Researcher: A surface of strands and loops that mixes greasy, polar and charged side chains asks a binder to cover the greasy ones without leaving the others unpaired. Ours belongs to a DUF4232 domain-containing protein from Actinoplanes.

The target sequence is: MMRDVRRTMLLVTGTTGLLLAAAGCAGTASAPAASGGSGAAAATGSSTAAASPGPSSRTGNPGGSDDGGPGGESPRCHTGDLKITDRTAEGGGAAGHHSEYLLFENITGHACSLKGYPGVSFVTGDSGEQVGSAFTRTPADAPLIMLTPGDRVHATILIANPDNAGAADCKPVQTRGYRVYPPDETASAFVSHPGTACSAQGQAVGQVRPISPKQTD

The starting minibinder, of 89 residues, is: GPEPRYGPYPNGRYNERERSVTELVNRLRLSDPRMQDFLQNASDDEALRYAEENFPDVDPDLFLDLVEAFRRGDSDAYFDALERIAAAQ

Predicted structure:
């Protein structure tokens, strides 16, 4: 019941024998080459603001329980808990790139959390194919974020203009928007944003930053 | 003021525990950036004082558990601490 809060007032007069750490080569940390967001493969999206709790392909599905932690429940916001939209960032983008905000709104009646990067790719439609590579992550700290009902936060994506490469190197394709996976989710949402993206293998198409804790109107 | 939003999911999916945790998150303003900055940077003494002033009937160690879970980004531990605080009120 009562954790020993009073122990924080303990006298700190503990001297202890020190063990000399033997120089152990802790071998074998494998380098994880984490590319792309979780579930960047395969999954299909739904139309914009499609509030359908569909068993249909693109609606967020809390049933993807691999990431749900023990017992299949997680306090994480699942794809279907979120309304995902975009907003063009103010027009002073970097040379050869422009910024968009992906907006994540908690549309449920309960608090949930977000931490990390969304998975993002261009697609030819709600049920369409991915165009080009998934967006790459920019290195950044990703704090734990709490969303109460109605809270809205954003992740910034930086999109390479397809004109940066020649047509043979780009192989430009019309796209209809983004397939977006919230952090650690295997179900995606479709965000309508007609445009053009490079389809060529290995062509960088965009970067994604972690979800920001700043509330977004 | 913020109104609860109905999601695309059927009403009634929330259990009493989720409701109590959501109410606590709102009351403590845990989604407010200023409160998040406090959780990140407060000393143990400041956190204990906050706990004693804002929920004196709750074991202040539960609030320290919340703060520590927040700092390490452990969502499961964070919600566990919230549930314990909510249950103790």
């Amino acid at each position: 019941m009562m954790r020993d809060v009073r122990r924080t007032m303990l006298l700190v007069t503990g001297t202890t024998g020190l063990l000399l750490a033997a120089a152990g080569c802790a071998g074998t940390a494998s380098a994880p080459a984490a590319s792309g967001g979780s579930g960047a493969a395969a999954a299909t999206g739904s139309s914009t603001a499609a509030a359908s709790p569909g068993p249909s392909s693109r609606t967020g599905n809390p049933g993807g329980s691999d990431d749900g932690g023990p017992g299949g429940e997680s306090p994480r916001c699942h794809t279907g808990d979120l309304k995902i939209t975009d907003r063009t960032a103010e027009g002073g983008g970097a040379a050869g790139h422009h910024s968009e905000y992906l907006l994540f709104e908690n549309i449920t009646g309960h608090a949930c959390s977000l931490k990390g990067y969304p998975g993002v790719s261009f697609v030819t439609g709600d049920s369409g194919e991915q165009v080009g590579s998934a967006f790459t992550r920019t290195p950044a700290d990703a704090p734990l974020i709490m969303l109460t009902p109605g809270d809205r936060v954003h992740a910034t994506i930086l999109i390479a203009n397809p004109d940066n490469a020649g047509a043979a190197d780009c192989k430009p394709v019309q796209t209809r928007g983004y397939r977006v996976y919230p952090p650690d989710e295997t179900a995606s949402a479709f965000v309508s944003h007609p445009g053009t993206a490079c389809s060529a293998q290995g062509q960088a198409v965009g970067q994604v930053r972690p979800i920001s804790p700043k509330q977004t109107d | 003021g913020p109104e609860p939003r109905y999601g695309p999911y059927p009403n009634g999916r929330y259990n009493e525990r989720e409701r109590s945790v959501t109410e606590l998150v709102n009351r403590l303003r845990l989604s407010d950036p200023r409160m998040q900055d406090f959780l990140q940077n407060a000393s143990d003494d400041e956190a204990l004082r906050y706990a004693e002033e804002n929920f004196p009937d709750v074991d202040p160690d539960l609030f320290l558990d919340l703060v520590e879970a927040f700092r390490r980004g452990d969502s499961d531990a964070y919600f566990d601490a919230l549930e314990r605080i909510a249950a103790a009120q």

Modeller: Every structure here, and every verdict on whether binding rises, falls or holds, comes from computation rather than measurement. Each variant is compared with the template, the best design so far. The starting template has no reliable pose, so its contacts are unknown.

Researcher: What about isoleucine in place of Leu30, in a binder loop?

Modeller: Predicted affinity is lower. The pose stays uncertain, so no contact explains it.

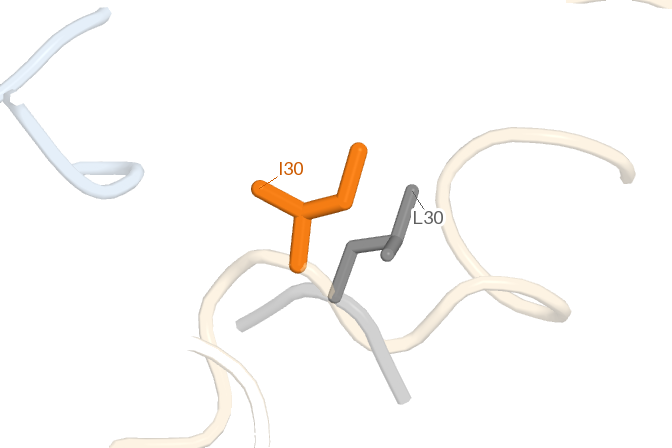
Isoleucine in place of Leu30, with no target residue near enough to draw; close-ups show old side chains gray, new ones orange and target residues blue. Dashes in these pictures mark polar contacts in a single prediction; only those that persist from model to model count as bonds in the text.

Researcher: Tyrosine in place of Thr22, in the binder's first helix?

Modeller: The larger, aromatic side chain is computed to be unfavorable, and the binder remains unplaced.

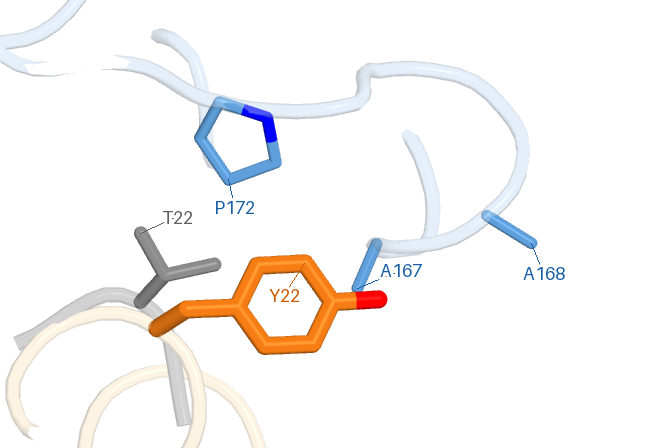
Tyrosine in place of Thr22, with target Ala167, Ala168 and Pro172.

Researcher: Tryptophan in place of Tyr78, in the fifth helix?

Modeller: Enlarging the ring lowers predicted affinity, with no trustworthy interface to show why.

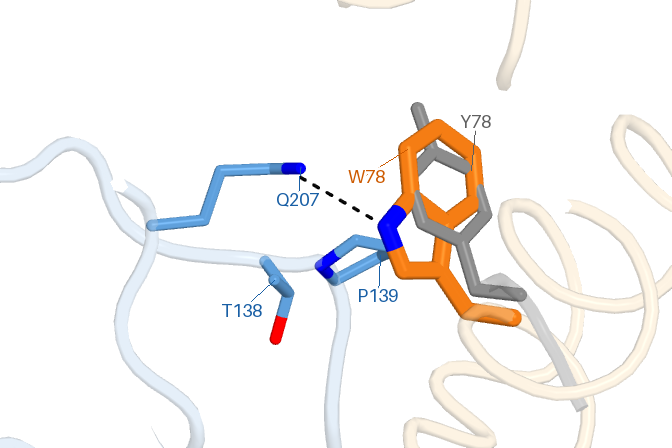
Tryptophan in place of Tyr78, with target Thr138, Pro139 and Gln207.

Researcher: Take methionine in place of the loop residue Gly7, valine in place of Thr22 and phenylalanine in place of Tyr78 together.

Modeller: This greasier combination is computed to be unfavorable. It has no clear pose, and no swap can be singled out.

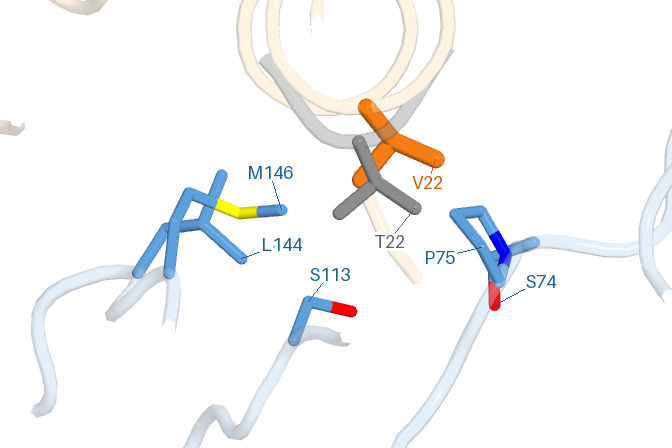
Valine in place of Thr22, with target Pro75, Leu144 and Met146.

Researcher: Arginine in place of Ser31, in a loop?

Modeller: Predicted affinity is lower with the positive charge, and the pose is still unresolved.

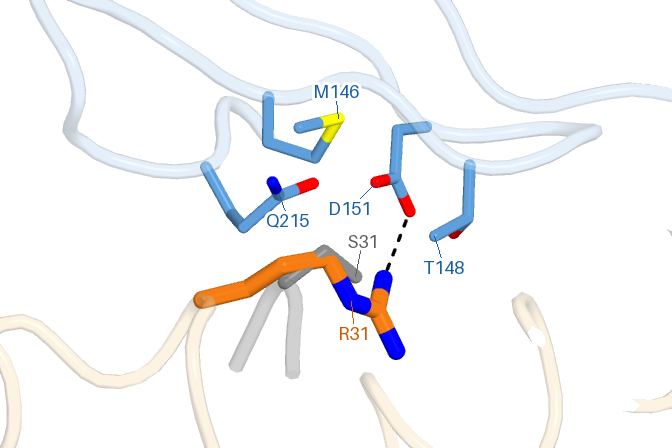
Arginine in place of Ser31, with target Met146, Thr148 and Asp151.

Researcher: And aspartate in place of Ser31?

Modeller: A negative charge is also computed to be unfavorable. Neither charge settles the binder on the target.

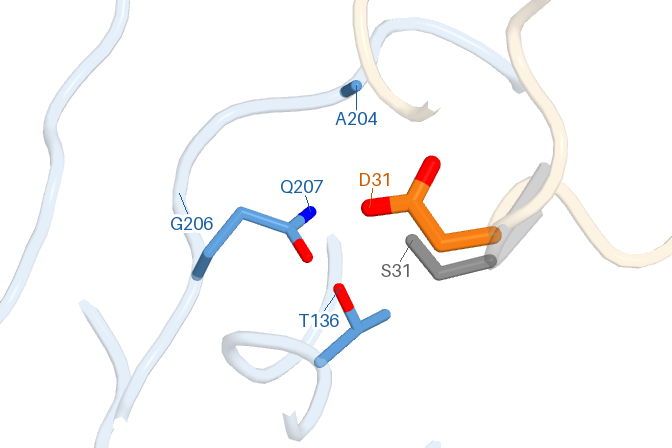
Aspartate in place of Ser31, with target Thr136, Ala204 and Gln207.

Researcher: Tyrosine in place of Gly73, in the loop before the fifth helix?

Modeller: Predicted affinity is lower. The loop may need glycine's flexibility, but there are no dependable contacts to consult.

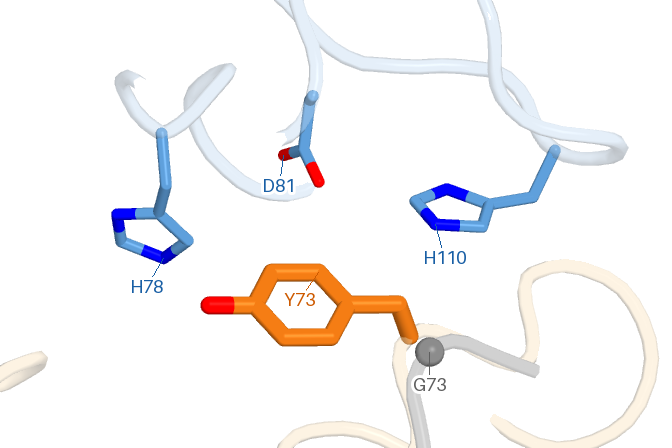
Tyrosine in place of Gly73, with target His78, Asp81 and His110.

Researcher: Aspartate in place of Pro4, in the loop at the binder's N-terminus?

Modeller: Predicted affinity is higher, and this variant becomes the template, with a pose clear enough to read. Asp4 makes no lasting contact with the target, so the effect is presumably indirect.

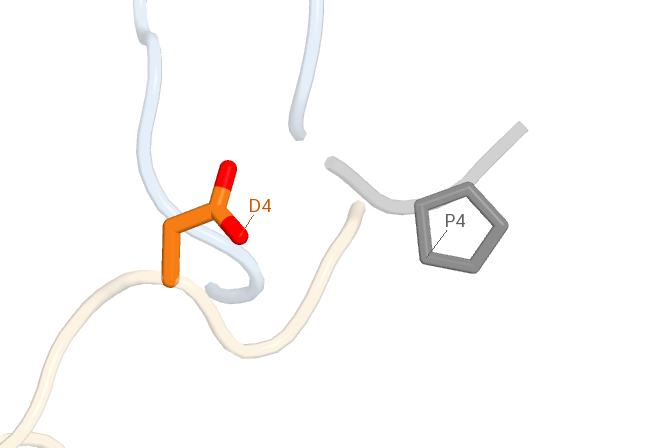
Aspartate in place of Pro4, with no target residue near enough to draw.

Researcher: Glu18, in the first helix, now rests against the target's His110. What does proline in place of Glu18 do?

Modeller: Predicted affinity is essentially unchanged, so the template stays. The pose shifts and Pro18 has no steady partner, suggesting that the glutamate's contact contributes little.

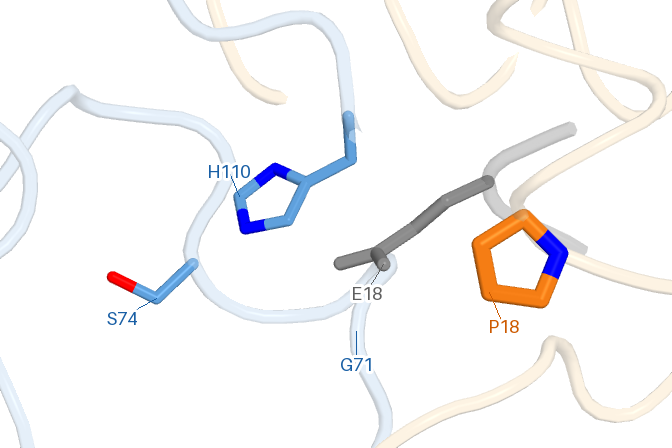
Proline in place of Glu18, with target Gly71, Ser74 and His110.

Researcher: And glutamine in place of Glu18, at that same contact?

Modeller: That is computed to be favorable and is carried forward. Gln18 both lies against the target's His110 and hydrogen-bonds to it. An amide can donate as well as accept a hydrogen bond, which may suit histidine, though the pose also shifts.

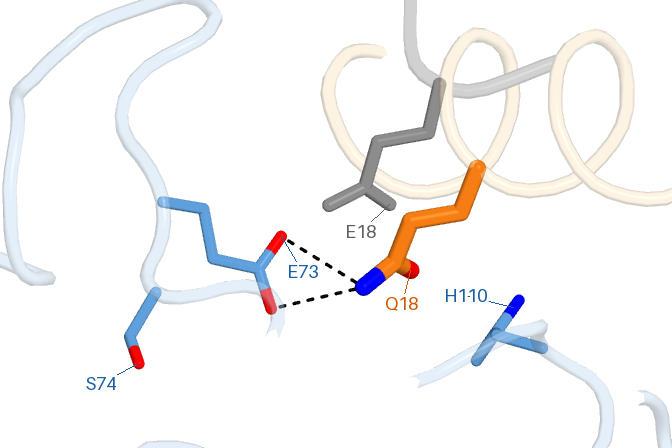
Glutamine in place of Glu18, with target Glu73, Ser74 and His110.

Researcher: Phe79, in the fifth helix, covers the target's Pro75, Ala111, Cys112 and Met146. What about glutamate in place of Phe79?

Modeller: Predicted affinity is far lower, and the pose becomes unreliable. That patch is largely nonpolar, so a carboxylate would probably lose its water there without replacing the ring's broad contact.

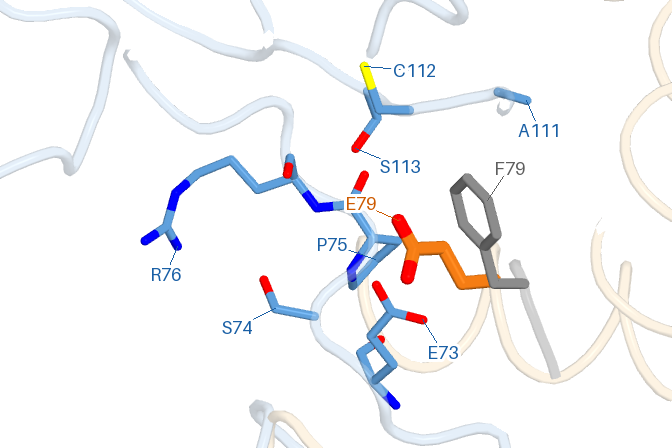
Glutamate in place of Phe79, overlaid on the template's pose, with target Pro75, Ala111 and Cys112.

Researcher: Consider asparagine in place of each of Asp59, Asp61 and Ser75. The aspartates, in a loop and the fourth helix, have no steady target partner. Ser75, in the fifth helix, grazes the target's Pro75, Ser113 and Leu144.

Modeller: The set is computed to be strongly unfavorable, leaving no dependable pose. It removes two negative charges and alters an interface residue, and those effects cannot be separated.

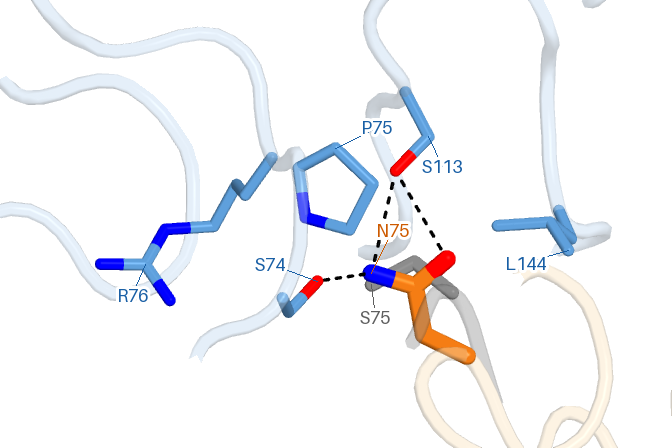
Asparagine in place of Ser75, with target Pro75, Ser113 and Leu144.

Researcher: In this template, Ser31 touches the target's Met146 and hydrogen-bonds to its Asp151. How does arginine in place of Ser31 fare here?

Modeller: Predicted affinity is much lower, and the binder loses its defined placement. Arginine could in principle pair with aspartate, but this spot probably suits a small, neutral hydroxyl. That would also fit both earlier swaps at this position.

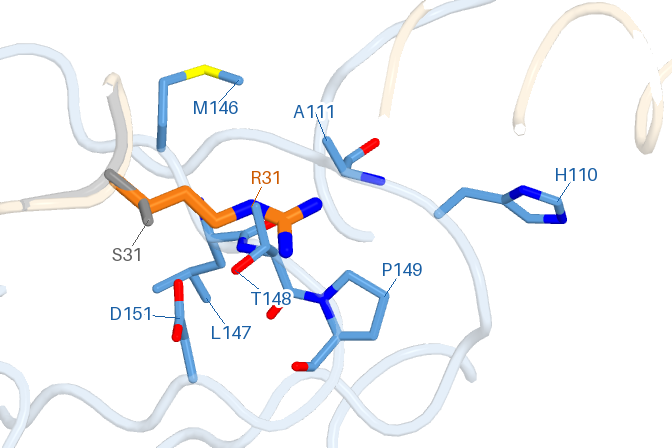
Arginine in place of Ser31, overlaid on the template's pose, with target Met146, Thr148 and Asp151.

Researcher: Arginine in place of Glu83, a fifth-helix residue with no stable target contact?

Modeller: Predicted affinity holds about level, and the swap is not kept. Arg83 does form a salt bridge with the target's Glu73, but exposed ion pairs often gain little over contact with water.

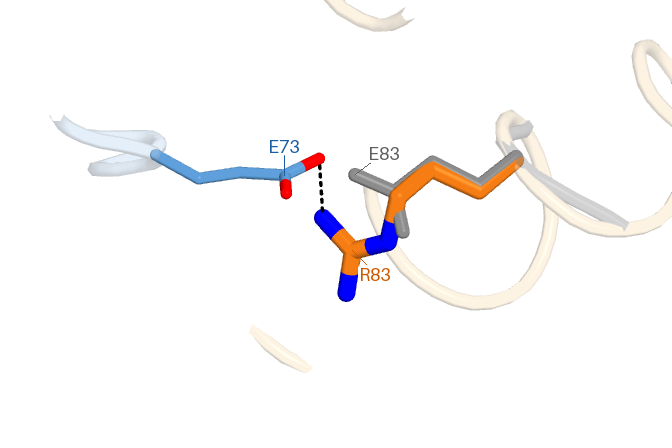
Arginine in place of Glu83, with target Glu73.

Researcher: Take isoleucine in place of Leu30, asparagine in place of Phe79 and glutamate in place of Asp80. Leu30 brushes the target's Met146, Phe79 covers its nonpolar patch, and neighboring Asp80 has no steady partner.

Modeller: Together they are computed to be highly unfavorable, and the pose is uncertain. Losing the ring is a plausible cause, given the result with glutamate there, but the isoleucine also lowered predicted affinity alone in the starting design.

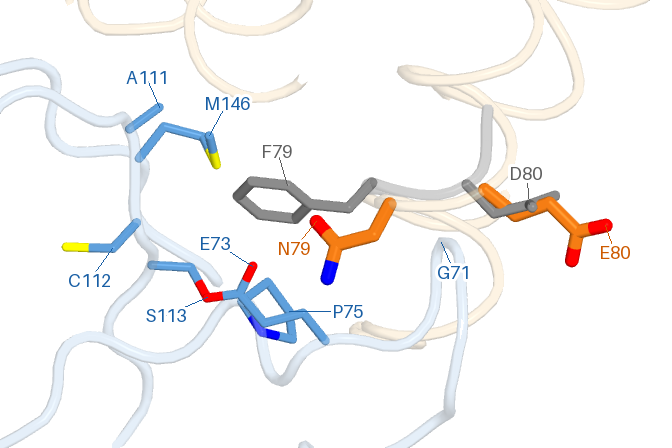
Asparagine in place of Phe79 and glutamate in place of Asp80, overlaid on the template's pose, with target Pro75, Ala111 and Met146.

Researcher: What about alanine in place of Val25, methionine in place of Asn26 and glutamate in place of Ser75? In the first helix, Val25 meets the target's Ala111 and Thr148, and Asn26 also meets that threonine. Ser75 only skims the target's Pro75, Ser113 and Leu144.

Modeller: Predicted affinity is higher, making this the template. The pose shifts: Ala25 now touches the target's Met146, while Met26 lies against its Thr148. Glu75 hydrogen-bonds to the target's Ser113 and leans on both that serine and Leu144. The binder's Phe79 also reaches target Ser113. A smaller residue at 25 and a longer one at 75 may let the helices seat better, but no swap earns the credit alone.

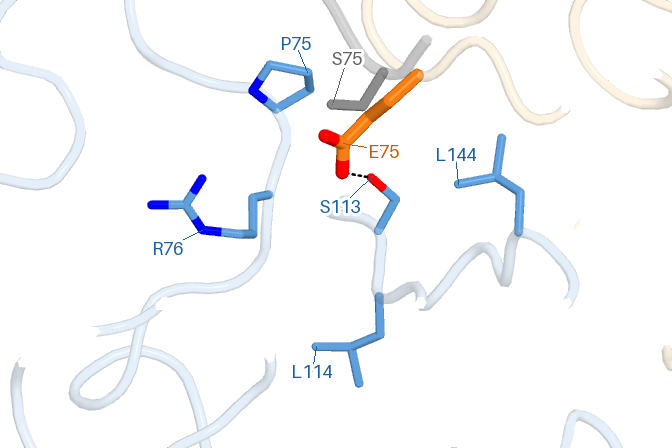
Glutamate in place of Ser75, with target Pro75, Ser113 and Leu144.

Researcher: Which design is best overall?

Modeller: That last one, carrying Asp4, Gln18, Ala25, Met26 and Glu75. Its predicted affinity is far higher than the start's, and its modelled interface is confident.

Its sequence is: GPEDRYGPYPNGRYNERQRSVTELAMRLRLSDPRMQDFLQNASDDEALRYAEENFPDVDPDLFLDLVEAFRRGDEDAYFDALERIAAAQ

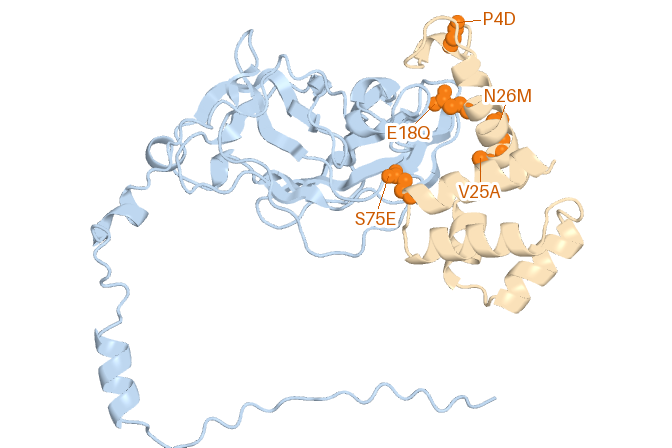
The final complex, with the target pale blue, the binder pale orange and side chains that differ from the start as orange spheres.

Researcher: What does this target want from a binder?

Modeller: The predictions favor an aromatic core. The binder's Phe79 covers the target's Pro75, Ala111, Cys112, Ser113 and Met146. Binder Tyr78 meets target Leu144 and Met146, and binder Phe70 joins it on that leucine. Further along, the binder's small Ala25 touches target Met146, its Met26 meets target Thr148, and its Tyr6 reaches target Ile107.

Around this core, they favor well-placed hydrogen bonds. The binder's Ser31 bonds to the target's Thr148 and Asp151, and its Glu75 to target Ser113. Binder Thr22 and Gln36 bond to the target backbone at Ala111 and Met146, respectively. Glutamine is preferred at binder position 18, beside target His110, and aspartate at 4, for reasons the contacts leave open.

The predictions argue against polar replacements for Phe79 and charged ones for Ser31, and show no gain from a salt bridge at binder position 83. Bulkier residues at 22, 73 and 78 also look unfavorable, though that evidence comes only from designs without a reliable pose.